The target was Peptidase M15, with the sequence: MKKPATVQALEDLGRVRLSKHFFMRDFLYSEISQIEGIPNIPEYPDRAIEAGRGLCGQLLEPLQERFGRIHIRSAYRAPAVNARGAENNNQYSCAANEKNYAEHIWDYPDAEGHLGGYCLHRGAGIAALV

The starting design was a 72-residue minibinder: MMTDEELYELAEMAIKAIKKGGVDPPQGAIKFIEIGKSKGGDKKMIKKVAKRFEKEFPEKKKDVEEIIKEFF

The two are predicted to dock like this:
Amino acid sequence: MKKPATVQALEDLGRVRLSKHFFMRDFLYSEISQIEGIPNIPEYPDRAIEAGRGLCGQLLEPLQERFGRIHIRSAYRAPAVNARGAENNNQYSCAANEKNYAEHIWDYPDAEGHLGGYCLHRGAGIAALV
Amino acid sequence: MMTDEELYELAEMAIKAIKKGGVDPPQGAIKFIEIGKSKGGDKKMIKKVAKRFEKEFPEKKKDVEEIIKEFF
């Protein structure tokens, strides 16, 4: 899949099923993106989908089945969105991009070459504000 | 209200997911804490059980310690 360049292409990405209860759109919202006006679009959608399927299939689905509904608050951040959130003179206090590869930035590997997904559950607050 | 036994079960499920390679240890620890808190788990017990992630994954000990500090 190519990087979405239109509203329809972004909606098509959002319709991608990650697991029984989760779709890609559940993870594409970013408060930083909305406030700062920076698009939150994966550069490598296939990598982001693979990371999301791992997170949902291996962790979120078993936990939701056993302990009840999980609501996603903060998840995928594109590098430009995370970089804006990491600037010293704003109130988001995000970690720098190099610490968020394979964490919030699902489509870029970390320093060890791992891809992964990261999200925050509703009510966990602190990490999403940073 | 989540019991102590349920908190241990939650942690085991998160650790199992990490060991299967589907999630990173900090991510599993975050999910354990978030769900434990949102489902009414005892705060002191959640913090105690979260230390298991440091023991199970010592290579990520600093990251897990930072997560615990942020939530408690």

All structures and binding outcomes described here were computed rather than measured.

Step 1 applied M13I/S38A to the starting design, the first template. M13, in helix 1, lay against target P62, L63, R66 and F67; S38, in helix 2, had no lasting contact. Under these edits, predicted affinity moved upward, and the variant became the template. I13 kept all its partners but F67, and A38 remained unengaged. The binder shifted, its Q27 gaining a hydrogen bond to target E103 and its L10 leaving target L63. A more rigid hydrophobe at 13 or a better helix former at 38 could have helped.

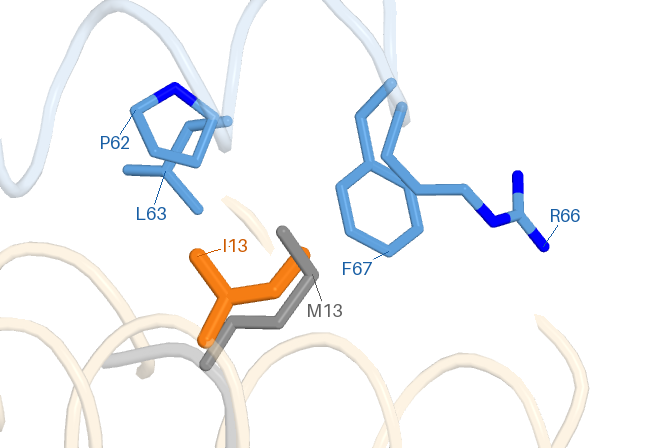
M13I near target P62, L63, R66 and F67, with the old side chain gray, the new one orange and target residues blue. These views use one predicted model apiece and draw its polar contacts as dashes; only those that persist from model to model count as bonds in the text.

Step 2 introduced E6K/E9D/V23I/E66D. In helix 1, E6 and E9 formed salt bridges with target R66; loop residue V23 touched target L55 and L59; binder E66, in helix 4, had no steady partner. With these edits, affinity was expected to decrease sharply, and the template was retained. The binder could not be placed reliably, so its new contacts were unknown. Reversing one charge and shortening another side chain beside target R66 was a plausible cause.

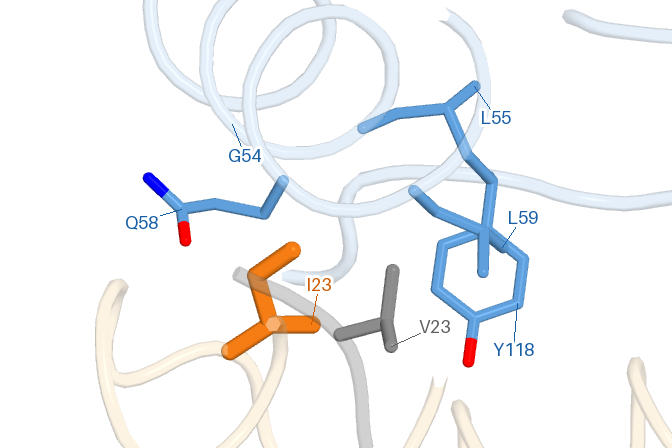
V23I near target L55, Q58, L59 and Y118.

Step 3 tested A17Y in helix 1, where the alanine rested on target Q58 and L59. The predicted binding outcome, relative to the template, was a large loss, and the edit was discarded. No dependable arrangement of the complex emerged. The ring was probably too large for a space that had suited a methyl group.

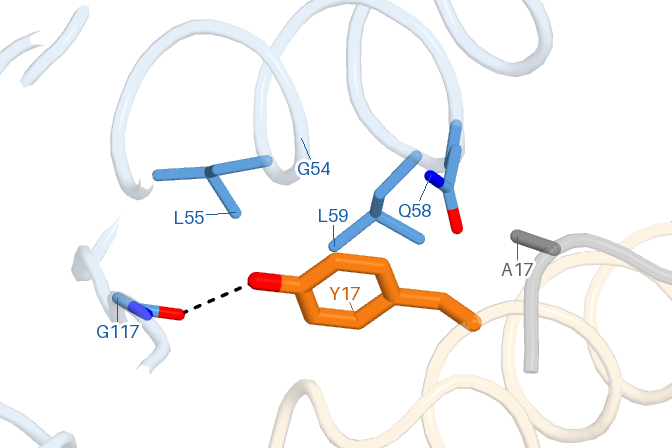
A17Y near target G54, L55, Q58 and L59.

Step 4 combined D24N/I30T/I35F/F71Y. In helix 2, I30 grazed target L120 and I35 met target L63; loop residue D24 and helix 4 residue F71 had no steady contacts. Versus the template, this variant was predicted to bind better, and all four edits were carried forward. F35 spread across target L63, F67, I70 and H121, and T30 met target Y118. N24 brushed target A102, D110, L115 and G116, while Y71 stayed unengaged. Binder Q27 added a hydrogen bond to the target A102 backbone. The broader nonpolar coverage of F35 was a likely contributor, though it was not tested alone.

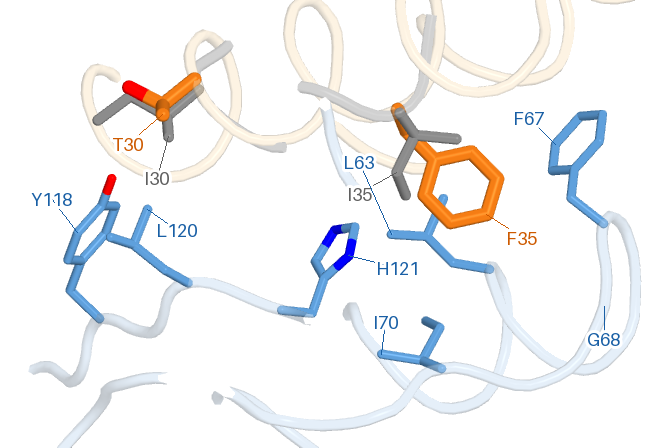
I35F and I30T near target L63, F67, I70, Y118 and H121.

Step 5 made G22I at a loop glycine whose backbone was hydrogen-bonded to that of target L55. When this edit was put into the binder, computed affinity fell steeply, and G22 was kept. I22 touched target G54 and Q58, and binder K20 gained a hydrogen bond to Q58, but the backbone bond disappeared. Binder V23 also left target L55 and L59, and binder I13 left target R66. Glycine probably permitted a loop shape or close approach that a bulky residue could not.

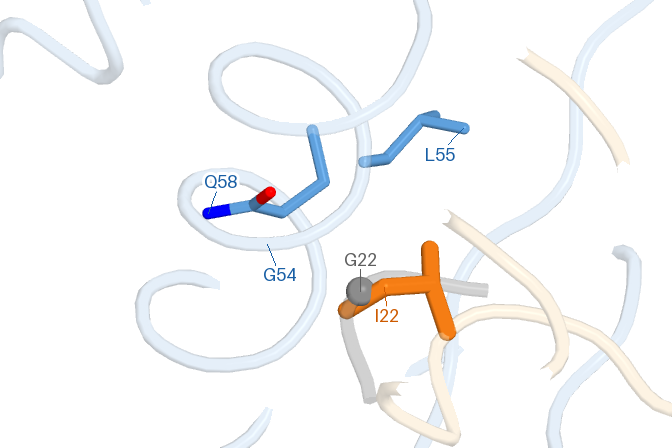
G22I near target G54, L55 and Q58.

Step 6 tested A17S at the alanine facing target Q58 and L59. Once this edit was made, the binder was expected to grip more loosely than the template, which stayed in place. S17 kept both partners and hydrogen-bonded to the Q58 backbone, but binder G22 lost its bond to target L55 and binder T30 left target Y118. The new bond apparently did not repay these losses and the cost of placing a hydroxyl against leucine.

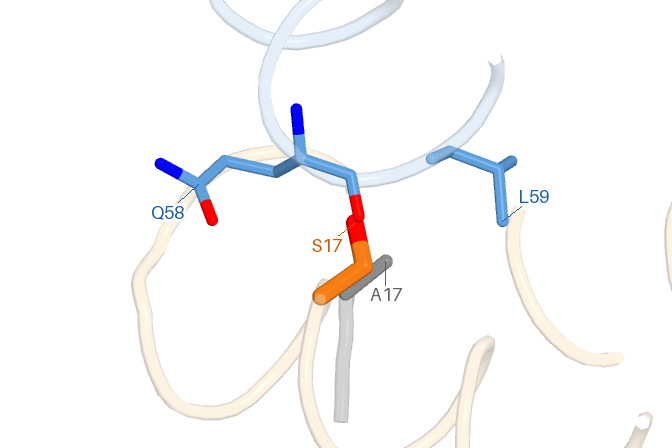
A17S near target Q58 and L59.

Step 7 made K31F in helix 2. The lysine had lain against target L59 and C119, hydrogen-bonding to the C119 backbone. Under K31F, predicted affinity moved upward, giving a new template. F31 contacted target L59, L60, L63 and Y118, and binder L10 regained target L63. This leucine-rich patch probably suited a nonpolar ring better than a charged amine, even at the price of a hydrogen bond.

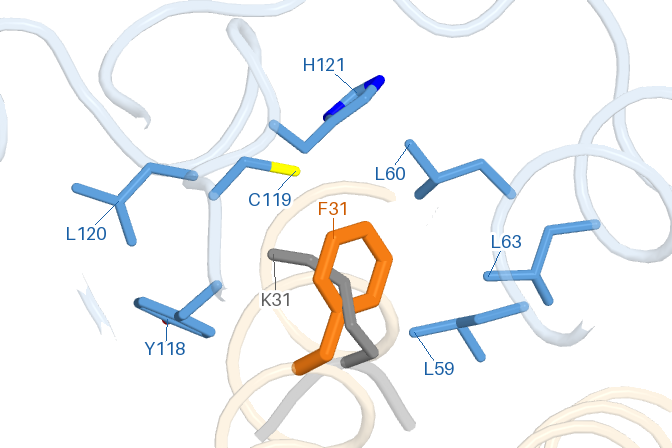
K31F near target L59, L60, L63, Y118 and C119.

Step 8 introduced M2W/K20Y/E34I/A38N, at residues touching target F67, Q58, A124 and G123, respectively. With these edits, affinity was predicted to decrease greatly, and none was kept. W2 and N38 retained their partners, but Y20 had none and I34 only grazed target Y118 and L120. Binder E6 lost its salt bridge to target R66, and binder L10 and I13 left target L63 and R66. New contacts from binder E9 to target R66 and binder Q27 to the target G117 backbone apparently could not offset the loosening of helix 1.

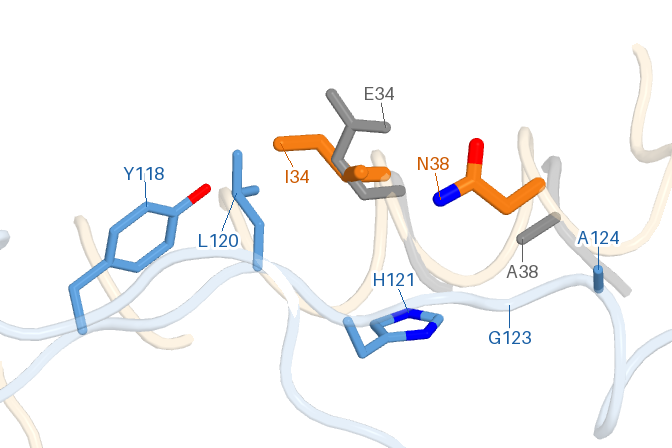
A38N and E34I near target Y118, L120, G123 and A124.

Step 9 paired A17V/K20H in helix 1; both old residues touched target Q58, and A17 also met target L59. The modelled binding outcome against the template was a large loss, and the pair was dropped. The binder sat differently, with V17 on L59 alone and H20 scarcely reaching Q58. Branched valine may have crowded the close approach at 17, although the histidine could also have contributed.

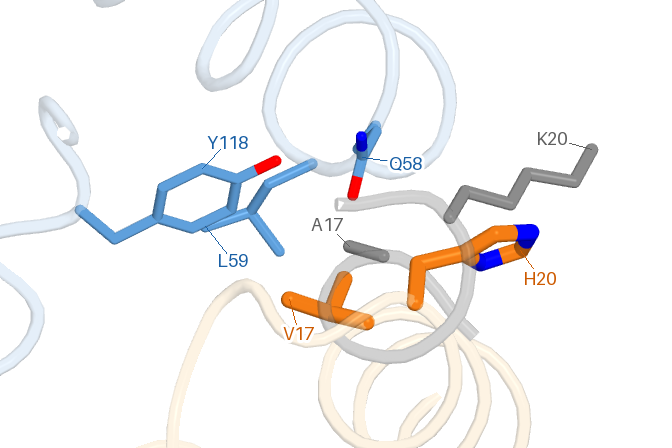
A17V and K20H near target Q58, L59 and Y118.

Step 10 tested V23P/F31L. V23 had covered target L55 and L59, and F31 target L59, L60, L63 and Y118. Versus the template, the variant was predicted to bind worse and was set aside. Each new residue reached only L59. Binder F35 replaced binder L10 on target L63, and the bond from binder G22 to target L55 was lost. Proline may have distorted the loop, but its effect could not be separated from that of the leucine.

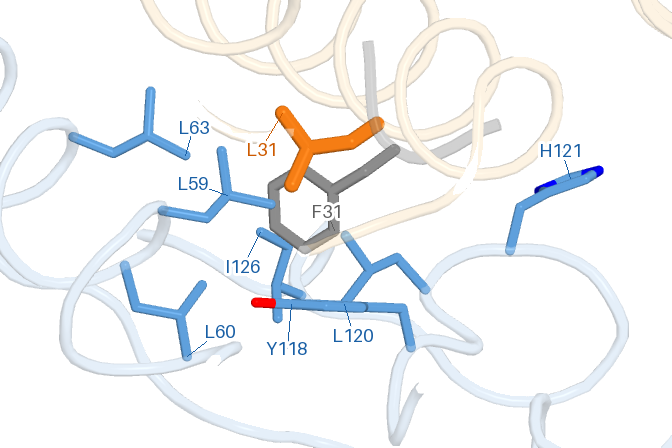
F31L near target L59, L60, L63 and Y118.

Step 11 made Q27E/F31A. In helix 2, Q27 had hydrogen-bonded to target E103 and the A102 backbone and touched target Y118, while F31 occupied the leucine patch. When these edits were put into the binder, computed affinity roughly held, and the template was unchanged. E27 still touched E103 and Y118 but lost the hydrogen bonds and brought like charges together; A31 barely reached target L59. Binder F35 traded target H121 for L63 and L129, and binder L10 left L63. The contacts did not explain why so little changed in the outcome.

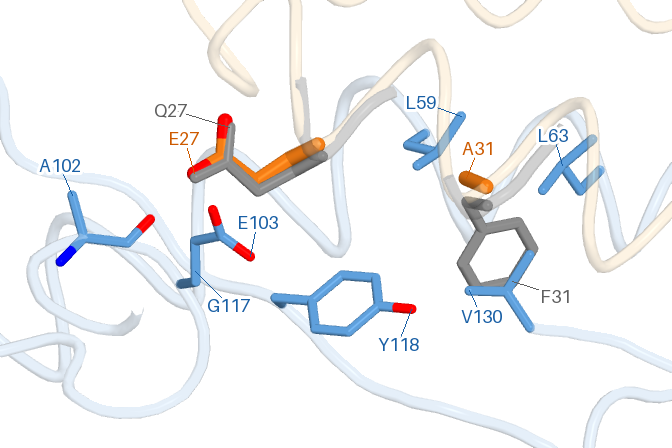
Q27E and F31A near target L59, A102, E103 and Y118.

Step 12 placed G22L/N24L in the loop. G22 had bonded to the target L55 backbone, and N24 had skimmed target A102, D110, H114, L115 and G116. Once these edits were made, the binder was expected to grip far more loosely than the template, and both were rejected. Binder L22 met target G54 and Q58 without the backbone bond, binder L24 remained peripheral, and binder I13 left target R66. The resemblance to G22I implicated the loss of glycine.

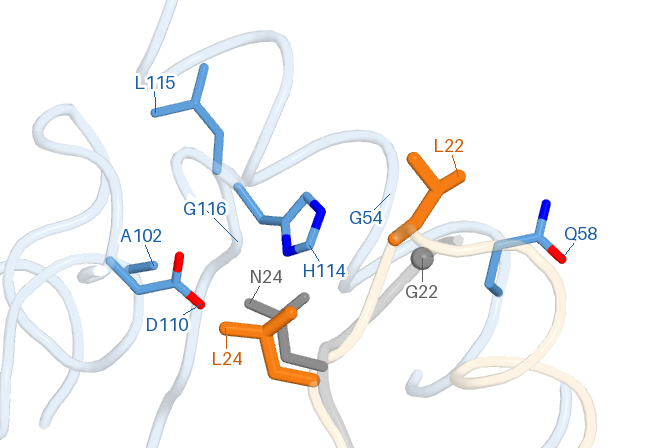
G22L and N24L near target G54, Q58, A102, D110 and H114.

Step 13 combined A14Y/A17K/Q27G/E34K. A14 had grazed target L59, A17 met target Q58 and L59, Q27 engaged target A102, E103 and Y118, and E34 touched target A124. Under these edits, predicted affinity moved far downward, and the template stood. Y14 contacted target L59 and L63 and hydrogen-bonded to target H121, and K17 added a hydrogen bond to target Q58, but G27 and K34 lacked steady partners. The binder shifted, its L10, I13 and G22 losing target L63, R66 and L55, respectively. Added bulk on helix 1 may have displaced it.

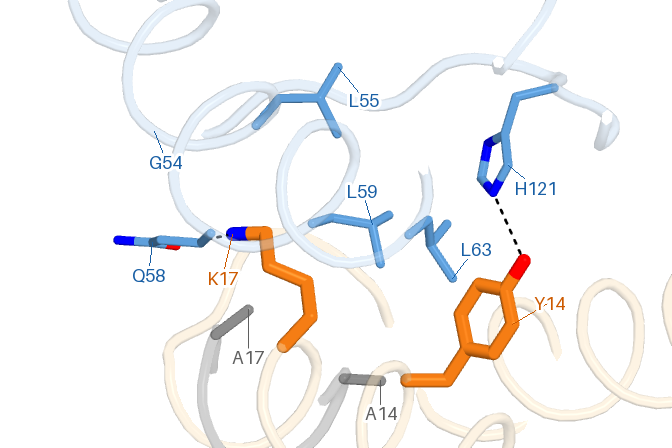
A17K and A14Y near target Q58, L59, L63 and H121.

Step 14 tested V23F at the valine lying on target L55 and L59. With this edit, affinity was expected to decrease, so valine was retained. F23 exchanged L55 for target Y118, and the binder moved. Its E34 gained target R122, but its L10, I13 and G22 again lost target L63, R66 and L55. The ring probably pushed the loop out of register.

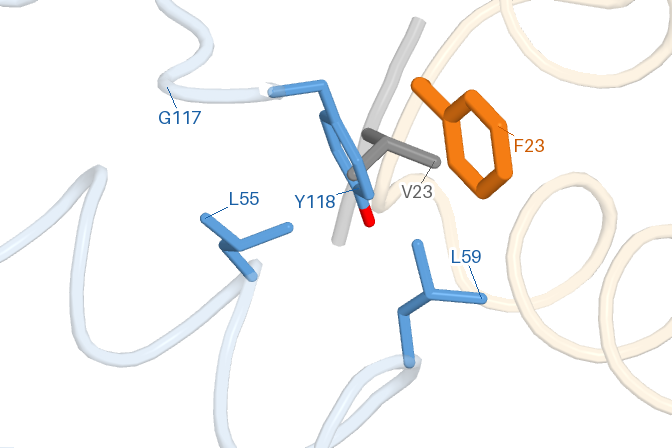
V23F near target L55, L59, G117 and Y118.

Step 15 introduced E6Y/F31Y. E6 had paired with target R66 and touched target F67, while F31 sat in the leucine patch. The predicted binding outcome, compared with the template, was a loss, and neither edit was kept. Y6 retained only F67. Y31 contacted target L55, L59, Y118 and H121 and bonded to the C119 backbone, but left target L60 and L63. Binder M2 and F35 lost target F67, and F35 replaced binder L10 on L63. Either the missing salt bridge or the repositioned, more polar ring could have been responsible.

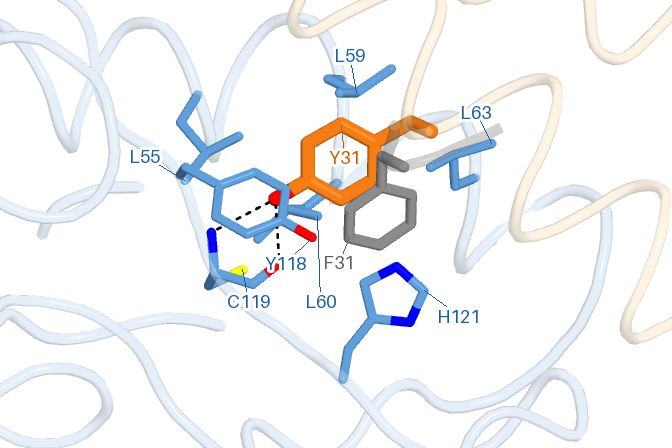
F31Y near target L55, L59, L60, L63, Y118, C119 and H121.

Step 16 made L10A/Y71F. L10, in helix 1, had touched target L63 and F67; Y71 had no steady contact. Versus the template, this variant was predicted to bind better and replaced it. A10 kept only F67, F71 remained unengaged, and binder I13 left target R66. These contacts did not account for the gain, which may have arisen from packing within the binder.

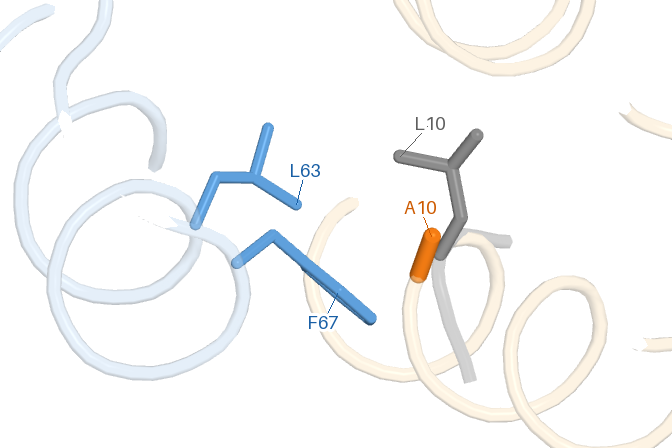
L10A near target L63 and F67.

Step 17 tested A10W/G22I, where A10 had touched target F67 and G22 had bonded to target L55. When these edits were put into the binder, modelled affinity fell sharply, and they were discarded. W10 reached target L59, L63 and F67, while I22 again traded the backbone bond for target G54 and Q58. Binder K20 bonded to Q58, but binder V23, F31 and K60 lost target L55, L63 and E112, respectively. Given step 5, G22I could have sufficed for the loss, leaving the effect of tryptophan unresolved.

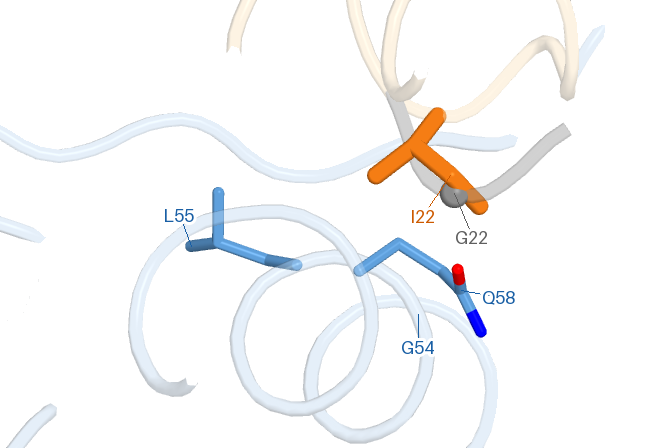
G22I near target G54, L55 and Q58.

Step 18 made E59D at a binder loop residue without a steady target contact. Once it was made, the binder was expected to grip about as tightly as the template, which was retained. D59 was equally unengaged, so shortening the side chain while keeping its charge probably mattered little.

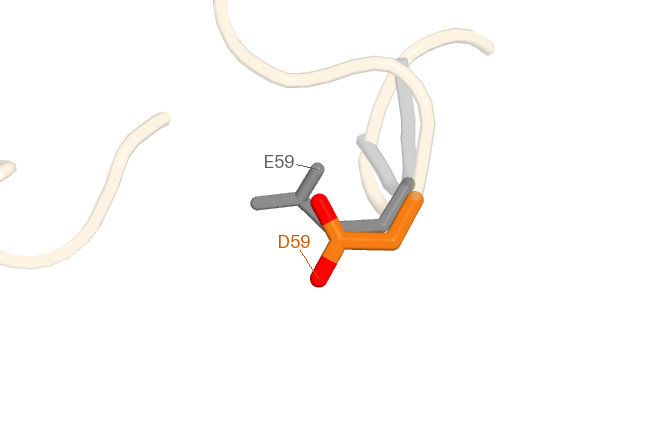
E59D, with no target residue close enough to be drawn.

The best design came from step 16 and was predicted to bind far better than the start, with a confidently modelled interface. It carried L10A/M13I/D24N/I30T/K31F/I35F/S38A, position 71 having returned to phenylalanine: MMTDEELYEAAEIAIKAIKKGGVNPPQGATFFIEFGKAKGGDKKMIKKVAKRFEKEFPEKKKDVEEIIKEFF

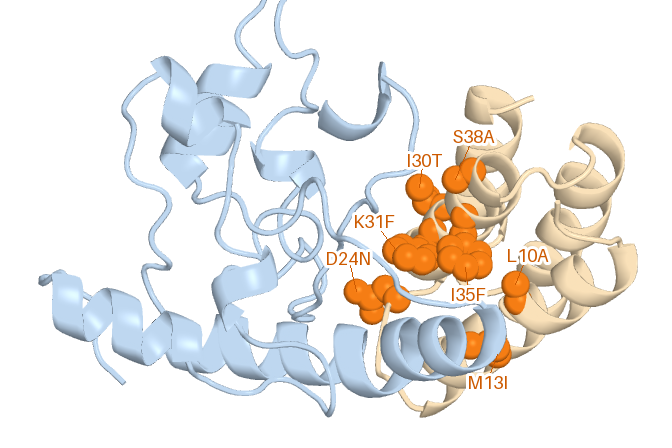
The final complex, with the target pale blue, the binder pale orange and side chains differing from the start as orange spheres.

Overall, the predictions favored nonpolar coverage of target L59, L60, P62, L63, F67, I70 and Y118, supplied chiefly by binder I13, F31 and F35. Of these, only F31 was shown to help on its own, and the neutral Q27E/F31A result cautioned against treating it as indispensable. Around this core, the favored design placed acidic E6 and E9 against target R66, K60 against target E112, and the amide of Q27 against target A102 and E103.

Near target L55, Q58 and L59, the predictions favored small binder residues: alanine at 17, glycine at 22 with its backbone hydrogen bond, and valine at 23. They disfavored added bulk at all three positions, a hydroxyl at 17 and, in combined edits, removal of the acid at 6. New hydrogen bonds or larger side chains generally did not compensate for disturbing this close fit.